Fitting a nanobody to the helices of an HPt domain

A helical surface that mixes oily, aromatic and charged side chains poses a double problem. A binder must shield the oily groups from water, yet find partners for any polar groups it buries along the way. Here the surface belongs to an HPt domain-containing protein from Bacteroidota (the sequence may be just one domain of it), and the binder is a 124-residue nanobody.

Target sequence: MKYLPKIIDLDYLKKLSGGNTQLVVDMIKLFITEINIEIKLIEKGIVDNDFTLIKASIHNIRGVIHYVGLDKIVKKDLLEIEKLTINHLDTLEIELLFSKTNKQFKRAIDELNDWISLLNVQKTCE

Starting nanobody: QVQLQQSGGGLVQAGGSLRLSCAASGRTYSVRPMGWFRQAPGKEREFVGGINRGGTFITYADSVRGRFTISRDDAKATVYLQMNSLKPEDTAVYYCATSRILFPPDFLGGDDIWGQGTQVTVSS

The predicted pose of the binder on its target:
Amino acid sequence: MKYLPKIIDLDYLKKLSGGNTQLVVDMIKLFITEINIEIKLIEKGIVDNDFTLIKASIHNIRGVIHYVGLDKIVKKDLLEIEKLTINHLDTLEIELLFSKTNKQFKRAIDELNDWISLLNVQKTCE
Amino acid sequence: QVQLQQSGGGLVQAGGSLRLSCAASGRTYSVRPMGWFRQAPGKEREFVGGINRGGTFITYADSVRGRFTISRDDAKATVYLQMNSLKPEDTAVYYCATSRILFPPDFLGGDDIWGQGTQVTVSS
């Protein structure tokens, strides 16, 4: 098993939950669900050349990535994608930059799933 | 302007039930996620439970799990909190709140909209 740098930071969610482990788990699951919806909408927007859809979905993602500390990793690229939608360029540059960002989302989701497993084991032993 | 109008609440005996309503008014294009919060005198506001924008994900604080139920009626743009087996410890002002795509327990930095609050008093 390779060691990879951690990109998720749950300190904010843990503070918001007041130490309620089940609430942290629920919020992680909700984040994964909502992010996957927005990723699919961005992918559809790229295929359809729908710059309004891409911009709206990027805006939604930017509003929630700080809950898990992902803003430190992807915020700059998300802002750049938003700028590209304003200029009405073709979707090639957007697709390339989103492919980079999407790799980080997939890493984040993997880390978040590992956290769900860890937190569920911790809850069972407590 | 979007506003949350709360209704329900009041005085009830321990072991009793109440149903709170939170209706969105004004201009909306989609159903928003909703959170329920409560604040007892001298205590910090605490999360009670929430439901996502699609109604497919519902969560509760441990203190109310199994006793409280959240549901929604999208045609009426209304979210309900059914409170059963009420205890004196449930006495508080209850607030509904909404945000853009999540129901965070603390709406720092979001587009938060809060209802006016509803008093619930549970006598022993």

All structures come from models, and every effect on binding is predicted by evaluating those modelled interfaces, not measured. Numbering runs sequentially along each chain and follows no antibody scheme. Each mutant is compared with the parent, the best design up to that point. Changes are always in the nanobody, and target residues are marked as such.

Problem: The starting nanobody cannot be placed reliably on the target, so its contacts are unknown. What does p.Phe57Val/p.Ile101Thr/p.Pro104Gly/p.Asp106Glu do, with the first change in the CDR2 loop and the rest in CDR3?

Solution: It ranks worse, and the parent stays. The mutant has no dependable placement either, so contacts cannot explain the difference.

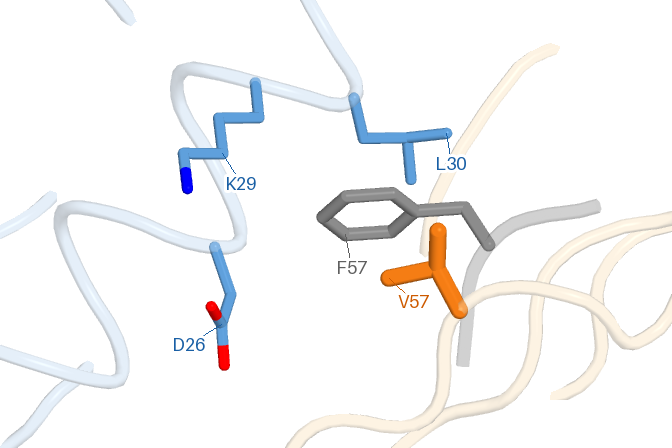
The p.Phe57Val change near target Asp26, Lys29 and Leu30, with the old side chain gray, the new one orange and target residues blue, as in all close-ups. Each close-up shows one of several predicted models, with close polar atoms joined by dashes; a bond that most other predictions lack is treated as absent in the text.

Problem: How does p.Arg53Ser/p.Phe103Met fare? It removes a positive charge from CDR2 and an aromatic ring from CDR3, neither with a known partner.

Solution: The calculation disfavors it, and it is dropped. Its position on the target remains uncertain, leaving no structural explanation.

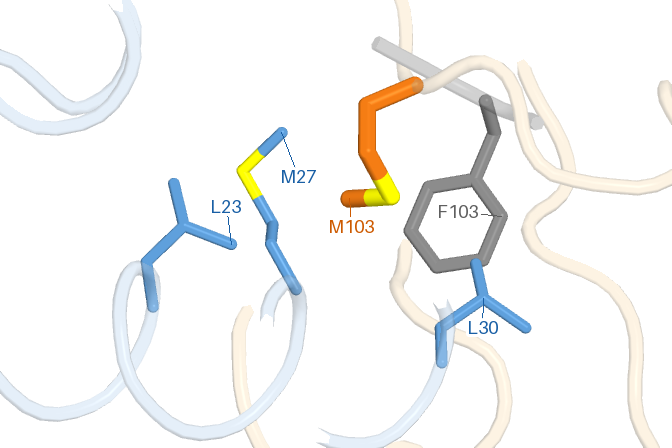
The p.Phe103Met change with target Leu23, Met27 and Leu30.

Problem: Still without contacts to go on, what would you expect of p.Arg27Ile/p.Thr59Ala/p.Pro104Val/p.Phe107Tyr? The first change lies in CDR1, the second in CDR2 and the others in CDR3.

Solution: This mutant ranks better and becomes the parent. A credible complex appears, with Ala59 against target Asp26 and Val104 against target Met27. Tyr107 rests on target Leu16 and hydrogen-bonds through its backbone to target Tyr12, while Ile27 makes no lasting contact. Valine may suit the oily methionine and free the loop from proline's constraint, but the changes share the credit.

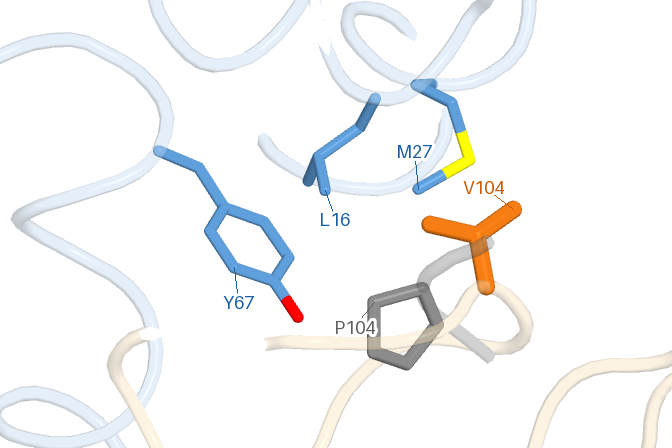
The p.Pro104Val change with target Leu16, Met27 and Tyr67.

Problem: Tyr29 and Pro33 in CDR1 have no persistent contact with the target. What follows from p.Tyr29Phe/p.Pro33Ala?

Solution: The pair is predicted to bind more tightly and is carried forward. Neither new residue engages the target, but Leu102 now reaches target Phe31, and Phe57 leaves target Asp26. The effect seems indirect, perhaps a shift in how the loops sit.

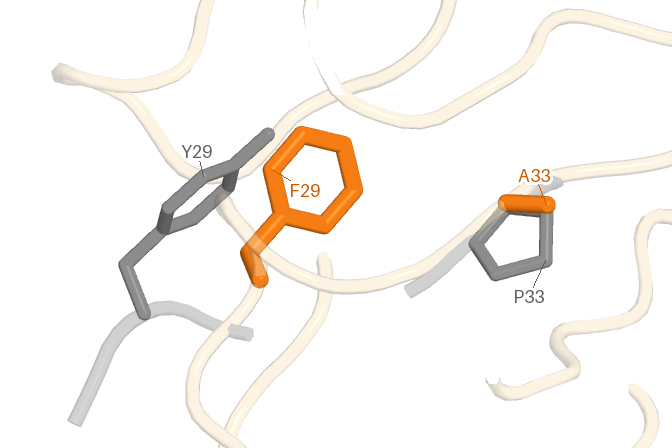
The p.Tyr29Phe/p.Pro33Ala changes, with the old binder laid onto the new pose and no target residue close enough to draw.

Problem: Phe57 lies against target Lys29 and Leu30, and Phe103 also meets that leucine. Asp106 nestles against target His66 and Tyr67 and hydrogen-bonds to target Tyr12 and His66. Gly109 in CDR3 only grazes target Tyr12. How does p.Phe57Ser/p.Phe103Tyr/p.Asp106Glu/p.Gly109Leu compare?

Solution: It ranks far worse and is discarded, with no reliable complex left. Serine would uncover an oily patch, and glutamate, though still acidic, may be too long for aspartate's hydrogen bonds.

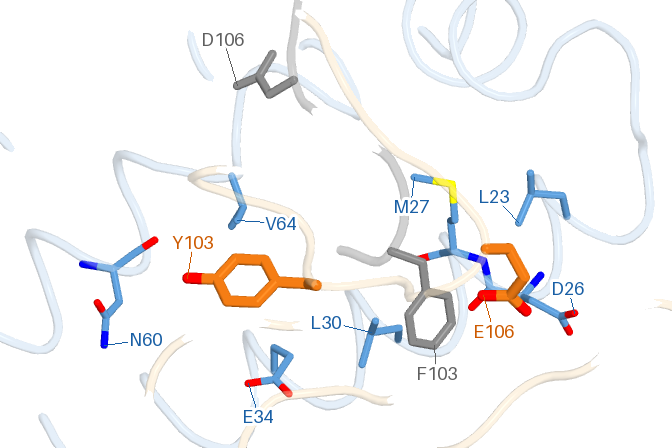
The p.Asp106Glu and p.Phe103Tyr changes laid onto the parent's pose, with target Leu23, Asp26, Met27, Leu30, Glu34, Asn60 and Val64.

Problem: Asn52 in CDR2 touches target Leu30 and hydrogen-bonds to target Glu34. Arg100 in CDR3 hydrogen-bonds to the side chain and backbone of target His59. With Asp106 and Gly109 beside target Tyr12, what comes of p.Asn52Tyr/p.Arg100Asn/p.Asp106Tyr/p.Gly109Trp?

Solution: Predicted binding is much weaker, so the parent stands. The model no longer settles on a placement. Large rings may crowd sites that held small residues, while disrupting the hydrogen bonds of Asn52 and Asp106.

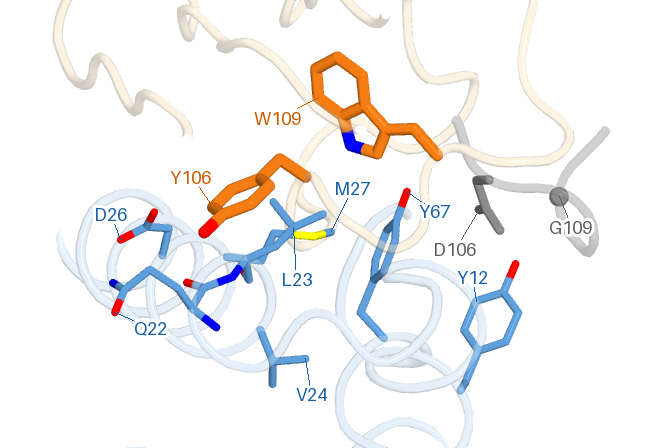
The p.Asp106Tyr and p.Gly109Trp changes laid onto the parent's pose, with target Tyr12, Gln22, Leu23, Val24, Asp26, Met27 and Tyr67.

Problem: Phe103 covers target Leu30, and Tyr107 covers target Leu16 while its backbone bonds to target Tyr12. What is the effect of p.Phe103Lys/p.Tyr107Lys?

Solution: The calculation strongly disfavors it, and it is set aside. The complex becomes uncertain, plausibly because a flexible, charged lysine shields a leucine poorly and is costly to pull out of water.

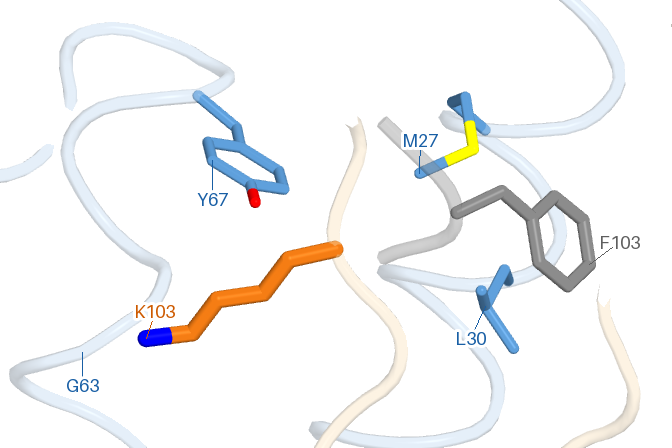
The p.Phe103Lys change with target Met27, Leu30, Gly63 and Tyr67.

Problem: Asn52, Arg100 and Asp106 hydrogen-bond to target Glu34, His59 and the Tyr12/His66 pair, respectively, and Tyr107 leans on target Leu16. Where does p.Asn52Met/p.Arg100Ser/p.Asp106Leu/p.Tyr107Trp rank?

Solution: Far worse than the parent, which is kept. No trustworthy arrangement emerges. Methionine and leucine cannot reproduce the side-chain hydrogen bonds at 52 and 106, which may outweigh any added oily surface.

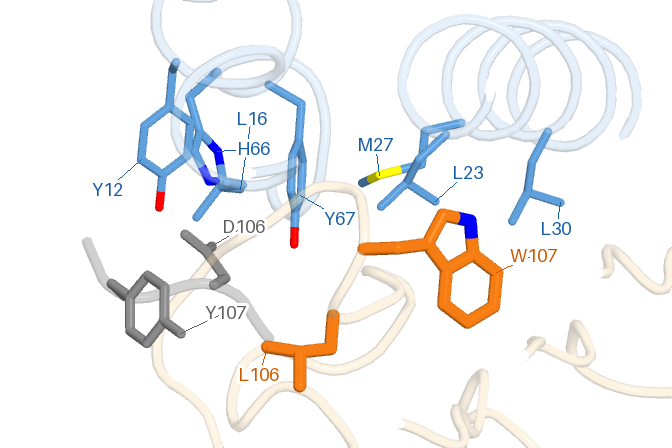
The p.Asp106Leu and p.Tyr107Trp changes laid onto the parent's pose, with target Tyr12, Leu16, Leu23, Met27, Leu30, His66 and Tyr67.

Problem: Phe103 sits on target Leu30, and its CDR3 neighbor Pro105 just brushes target Leu16 and Tyr67. What does p.Phe103Ile/p.Pro105Thr do?

Solution: It is predicted to bind far more weakly and is not retained. The model cannot dock it with confidence. Branched isoleucine may not fill the space of a flat ring, or proline may be shaping the loop despite its slight contact.

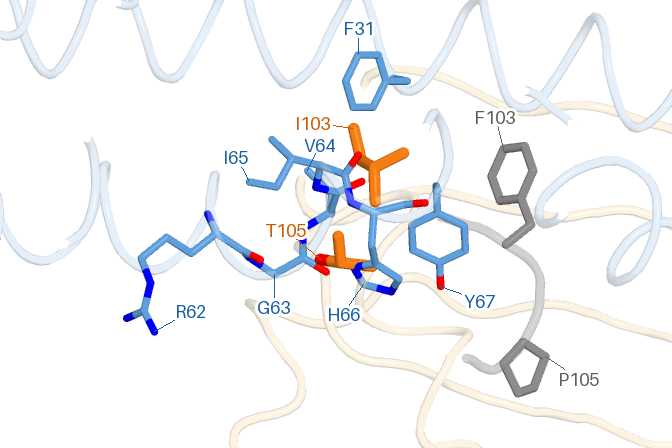
The p.Phe103Ile/p.Pro105Thr changes laid onto the parent's pose, with target Phe31, Arg62, Gly63, Val64, Ile65, His66 and Tyr67.

Problem: Phe29 makes no regular contact. Val104 now fits among target Leu16, Leu23 and Met27, and its backbone hydrogen-bonds to target Tyr67. What happens when p.Phe29Tyr/p.Val104Pro restores two starting residues?

Solution: The mutant ranks much worse and loses its defined placement, so the parent remains. An earlier parent docked with Tyr29, which points suspicion at Pro104. Proline restricts the backbone and has no amide hydrogen to donate, so it could spoil both the fit and the bond.

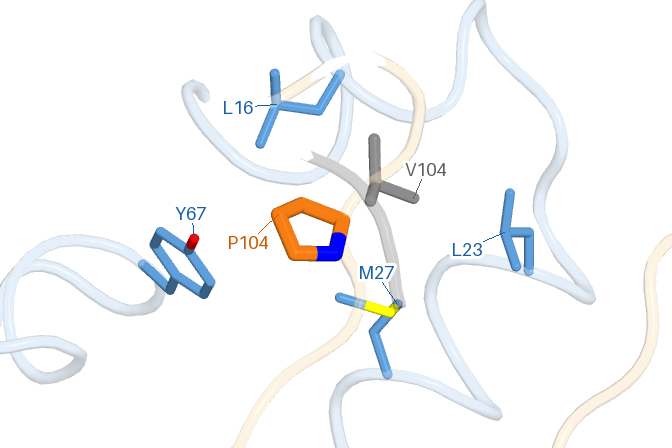
The p.Val104Pro change with target Leu16, Leu23, Met27 and Tyr67.

Problem: Arg53 forms salt bridges with target Glu34 and Glu38, and Ile101 lies against target Glu34 and Val64. Phe103 and Val104 cover oily target residues, including Leu30 and Met27. How does p.Arg53Asn/p.Ile101Arg/p.Phe103Leu/p.Val104Pro fare?

Solution: It is heavily disfavored by the calculation and left behind. No convincing complex forms. Besides the suspect proline, neutral asparagine cannot make salt bridges, and the new arginine may bring charge too near the target's valine.

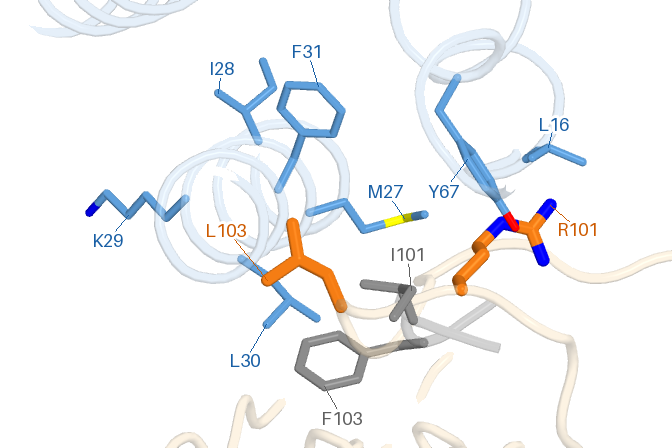
The p.Phe103Leu and p.Ile101Arg changes laid onto the parent's pose, with target Leu16, Met27, Ile28, Lys29, Leu30, Phe31 and Tyr67.

Problem: Leu108 in CDR3 rests on target Tyr12 and bonds to it through its backbone. Asp106 and Gly109 flank that tyrosine too, while Ile101 meets target Glu34 and Val64. What about p.Ile101Phe/p.Asp106Pro/p.Leu108Phe/p.Gly109Thr?

Solution: Much weaker binding is predicted, and the parent is unchanged. The placement is again unresolved. Proline at 106 removes the carboxylate and may bend the loop differently, which could mask any benefit from the new rings.

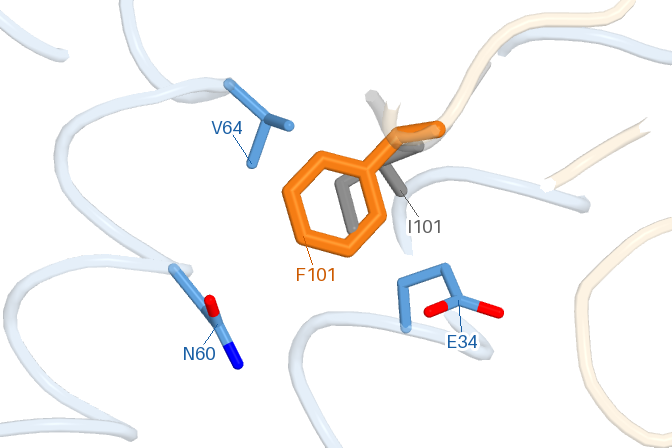
The p.Ile101Phe change with target Glu34, Asn60 and Val64.

Problem: Arg100 hydrogen-bonds to target His59, and Leu108 holds target Tyr12 by side-chain contact and a backbone hydrogen bond. What do you expect of p.Arg100Gly/p.Leu108Tyr?

Solution: It ranks far better and takes over as parent. Gly100 has no lasting contact, but Tyr108 spreads across target Tyr12, Lys15 and Leu16. Leu102 gains target Val64, and the Asp106 backbone bonds to target Tyr67, while the backbone bonds from 107 and 108 to target Tyr12 disappear. The broad ring probably covers more of the helix, and glycine may let CDR3 settle, though their contributions cannot be separated.

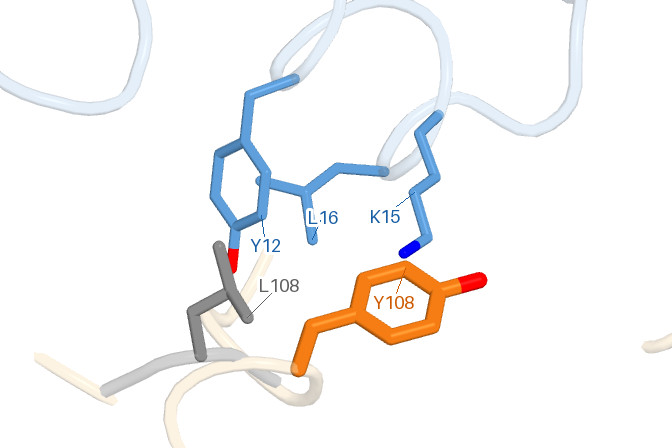
The p.Leu108Tyr change with target Tyr12, Lys15 and Leu16.

Problem: Leu102 in CDR3 is surrounded by target Met27, Leu30, Phe31, Val64 and Tyr67. Phe103 adjoins target Met27 and Leu30, Phe57 adjoins target Lys29 and Leu30, and Asp106 bonds to target Tyr12, His66 and Tyr67. How does p.Phe57Leu/p.Leu102Arg/p.Phe103Trp/p.Asp106Gln compare?

Solution: The calculation strongly disfavors this mutant, and it goes no further. It has no secure placement. Burying arginine in so oily a pocket is a likely cause, although the other changes may contribute.

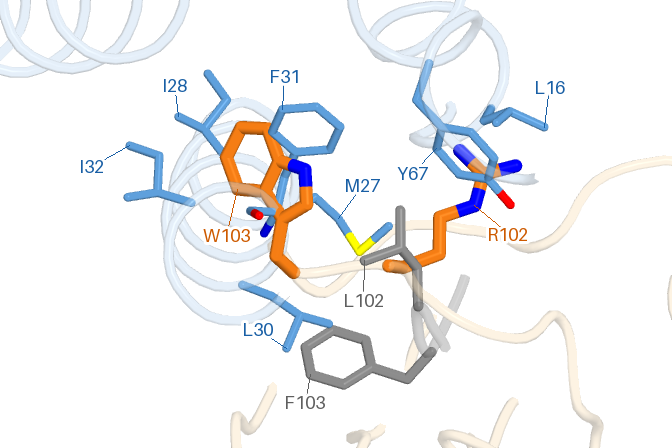
The p.Leu102Arg and p.Phe103Trp changes laid onto the parent's pose, with target Leu16, Met27, Ile28, Leu30, Phe31, Ile32 and Tyr67.

Problem: Asn52 and Asp106 keep their hydrogen bonds, Ile101 now touches target Asn60 and Val64, and Tyr108 spans target Tyr12, Lys15 and Leu16. What results from p.Asn52Leu/p.Ile101Thr/p.Asp106Leu/p.Tyr108His?

Solution: It ranks far below the parent and is dropped, its complex too uncertain to read. The changes make hydrogen-bonding positions oily and packing positions more polar, so chemistry may be mismatched in both directions.

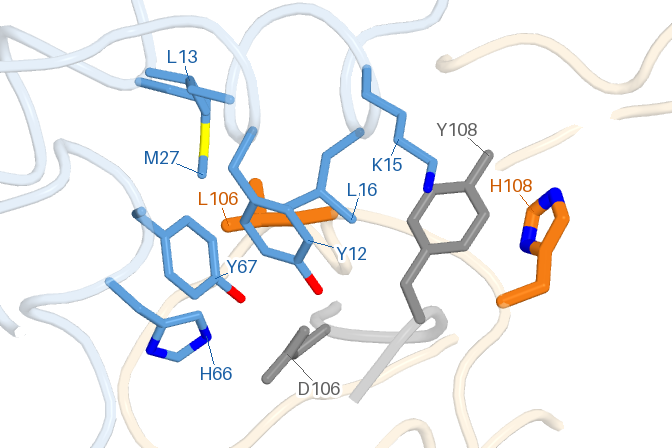
The p.Asp106Leu and p.Tyr108His changes laid onto the parent's pose, with target Tyr12, Leu13, Lys15, Leu16, Met27, His66 and Tyr67.

Problem: Phe57 lies across target Lys29 and Leu30, and Tyr108 across target Tyr12, Lys15 and Leu16. What does p.Phe57Trp/p.Tyr108Ile do, enlarging one ring and removing the other?

Solution: It is predicted to bind much more weakly, and the parent is kept. The complex remains readable: Trp57 retains only target Lys29, and Ile108 only target Tyr12. Both lose touch with a target leucine, suggesting that shape and reach matter as well as oiliness.

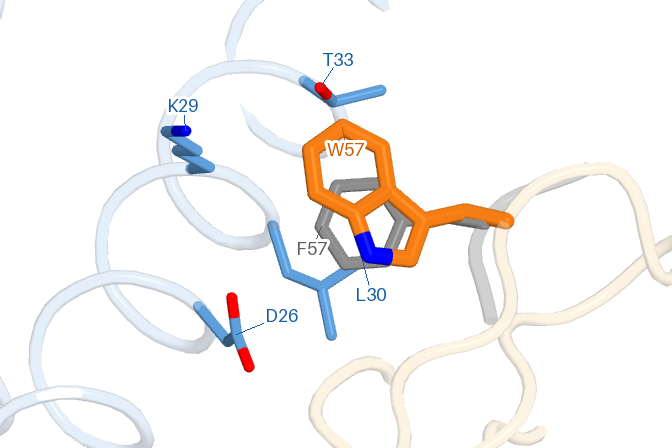
The p.Phe57Trp change with target Asp26, Lys29, Leu30 and Thr33.

The best design overall carries p.Arg27Ile/p.Tyr29Phe/p.Pro33Ala/p.Thr59Ala/p.Arg100Gly/p.Pro104Val/p.Phe107Tyr/p.Leu108Tyr. It ranks far better than the start, and its interface is modelled with confidence.

Final nanobody: QVQLQQSGGGLVQAGGSLRLSCAASGITFSVRAMGWFRQAPGKEREFVGGINRGGTFIAYADSVRGRFTISRDDAKATVYLQMNSLKPEDTAVYYCATSGILFVPDYYGGDDIWGQGTQVTVSS

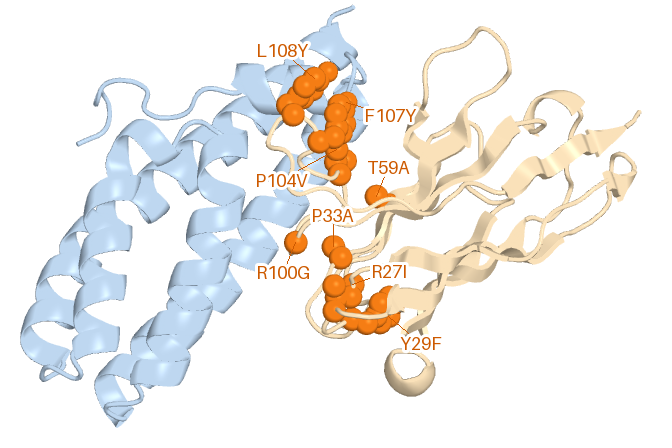
The whole final complex, target pale blue and binder pale orange, with side chains that differ from the start as orange spheres.

What does this target want? Since changes always come in groups, preferences at single positions are inferences. The predictions favor an oily CDR3 core: Ile101 by target Val64, Leu102 in the pocket around target Phe31, Phe103 over target Met27 and Leu30, and Val104 among target Leu16, Leu23 and Met27. They favor aromatic cover from Tyr107 and Tyr108 around target Leu16 and from Phe57 at target Lys29 and Leu30. Framework Phe47 adds contact with target Leu23, and little Ala59 fits against target Asp26.

Around this core, the predictions favor specific polar partners: Asn52 for target Glu34, positive Arg53 for target Glu34 and Glu38, and short, acidic Asp106 for target Tyr12 and His66. Position 100 can be glycine, without bonds to target His59. The predictions argue against charge on the oily patch, proline at 104, replacing Phe103 or Asp106, and trading the hydrogen bonds at 52 and 106 for hydrophobic bulk.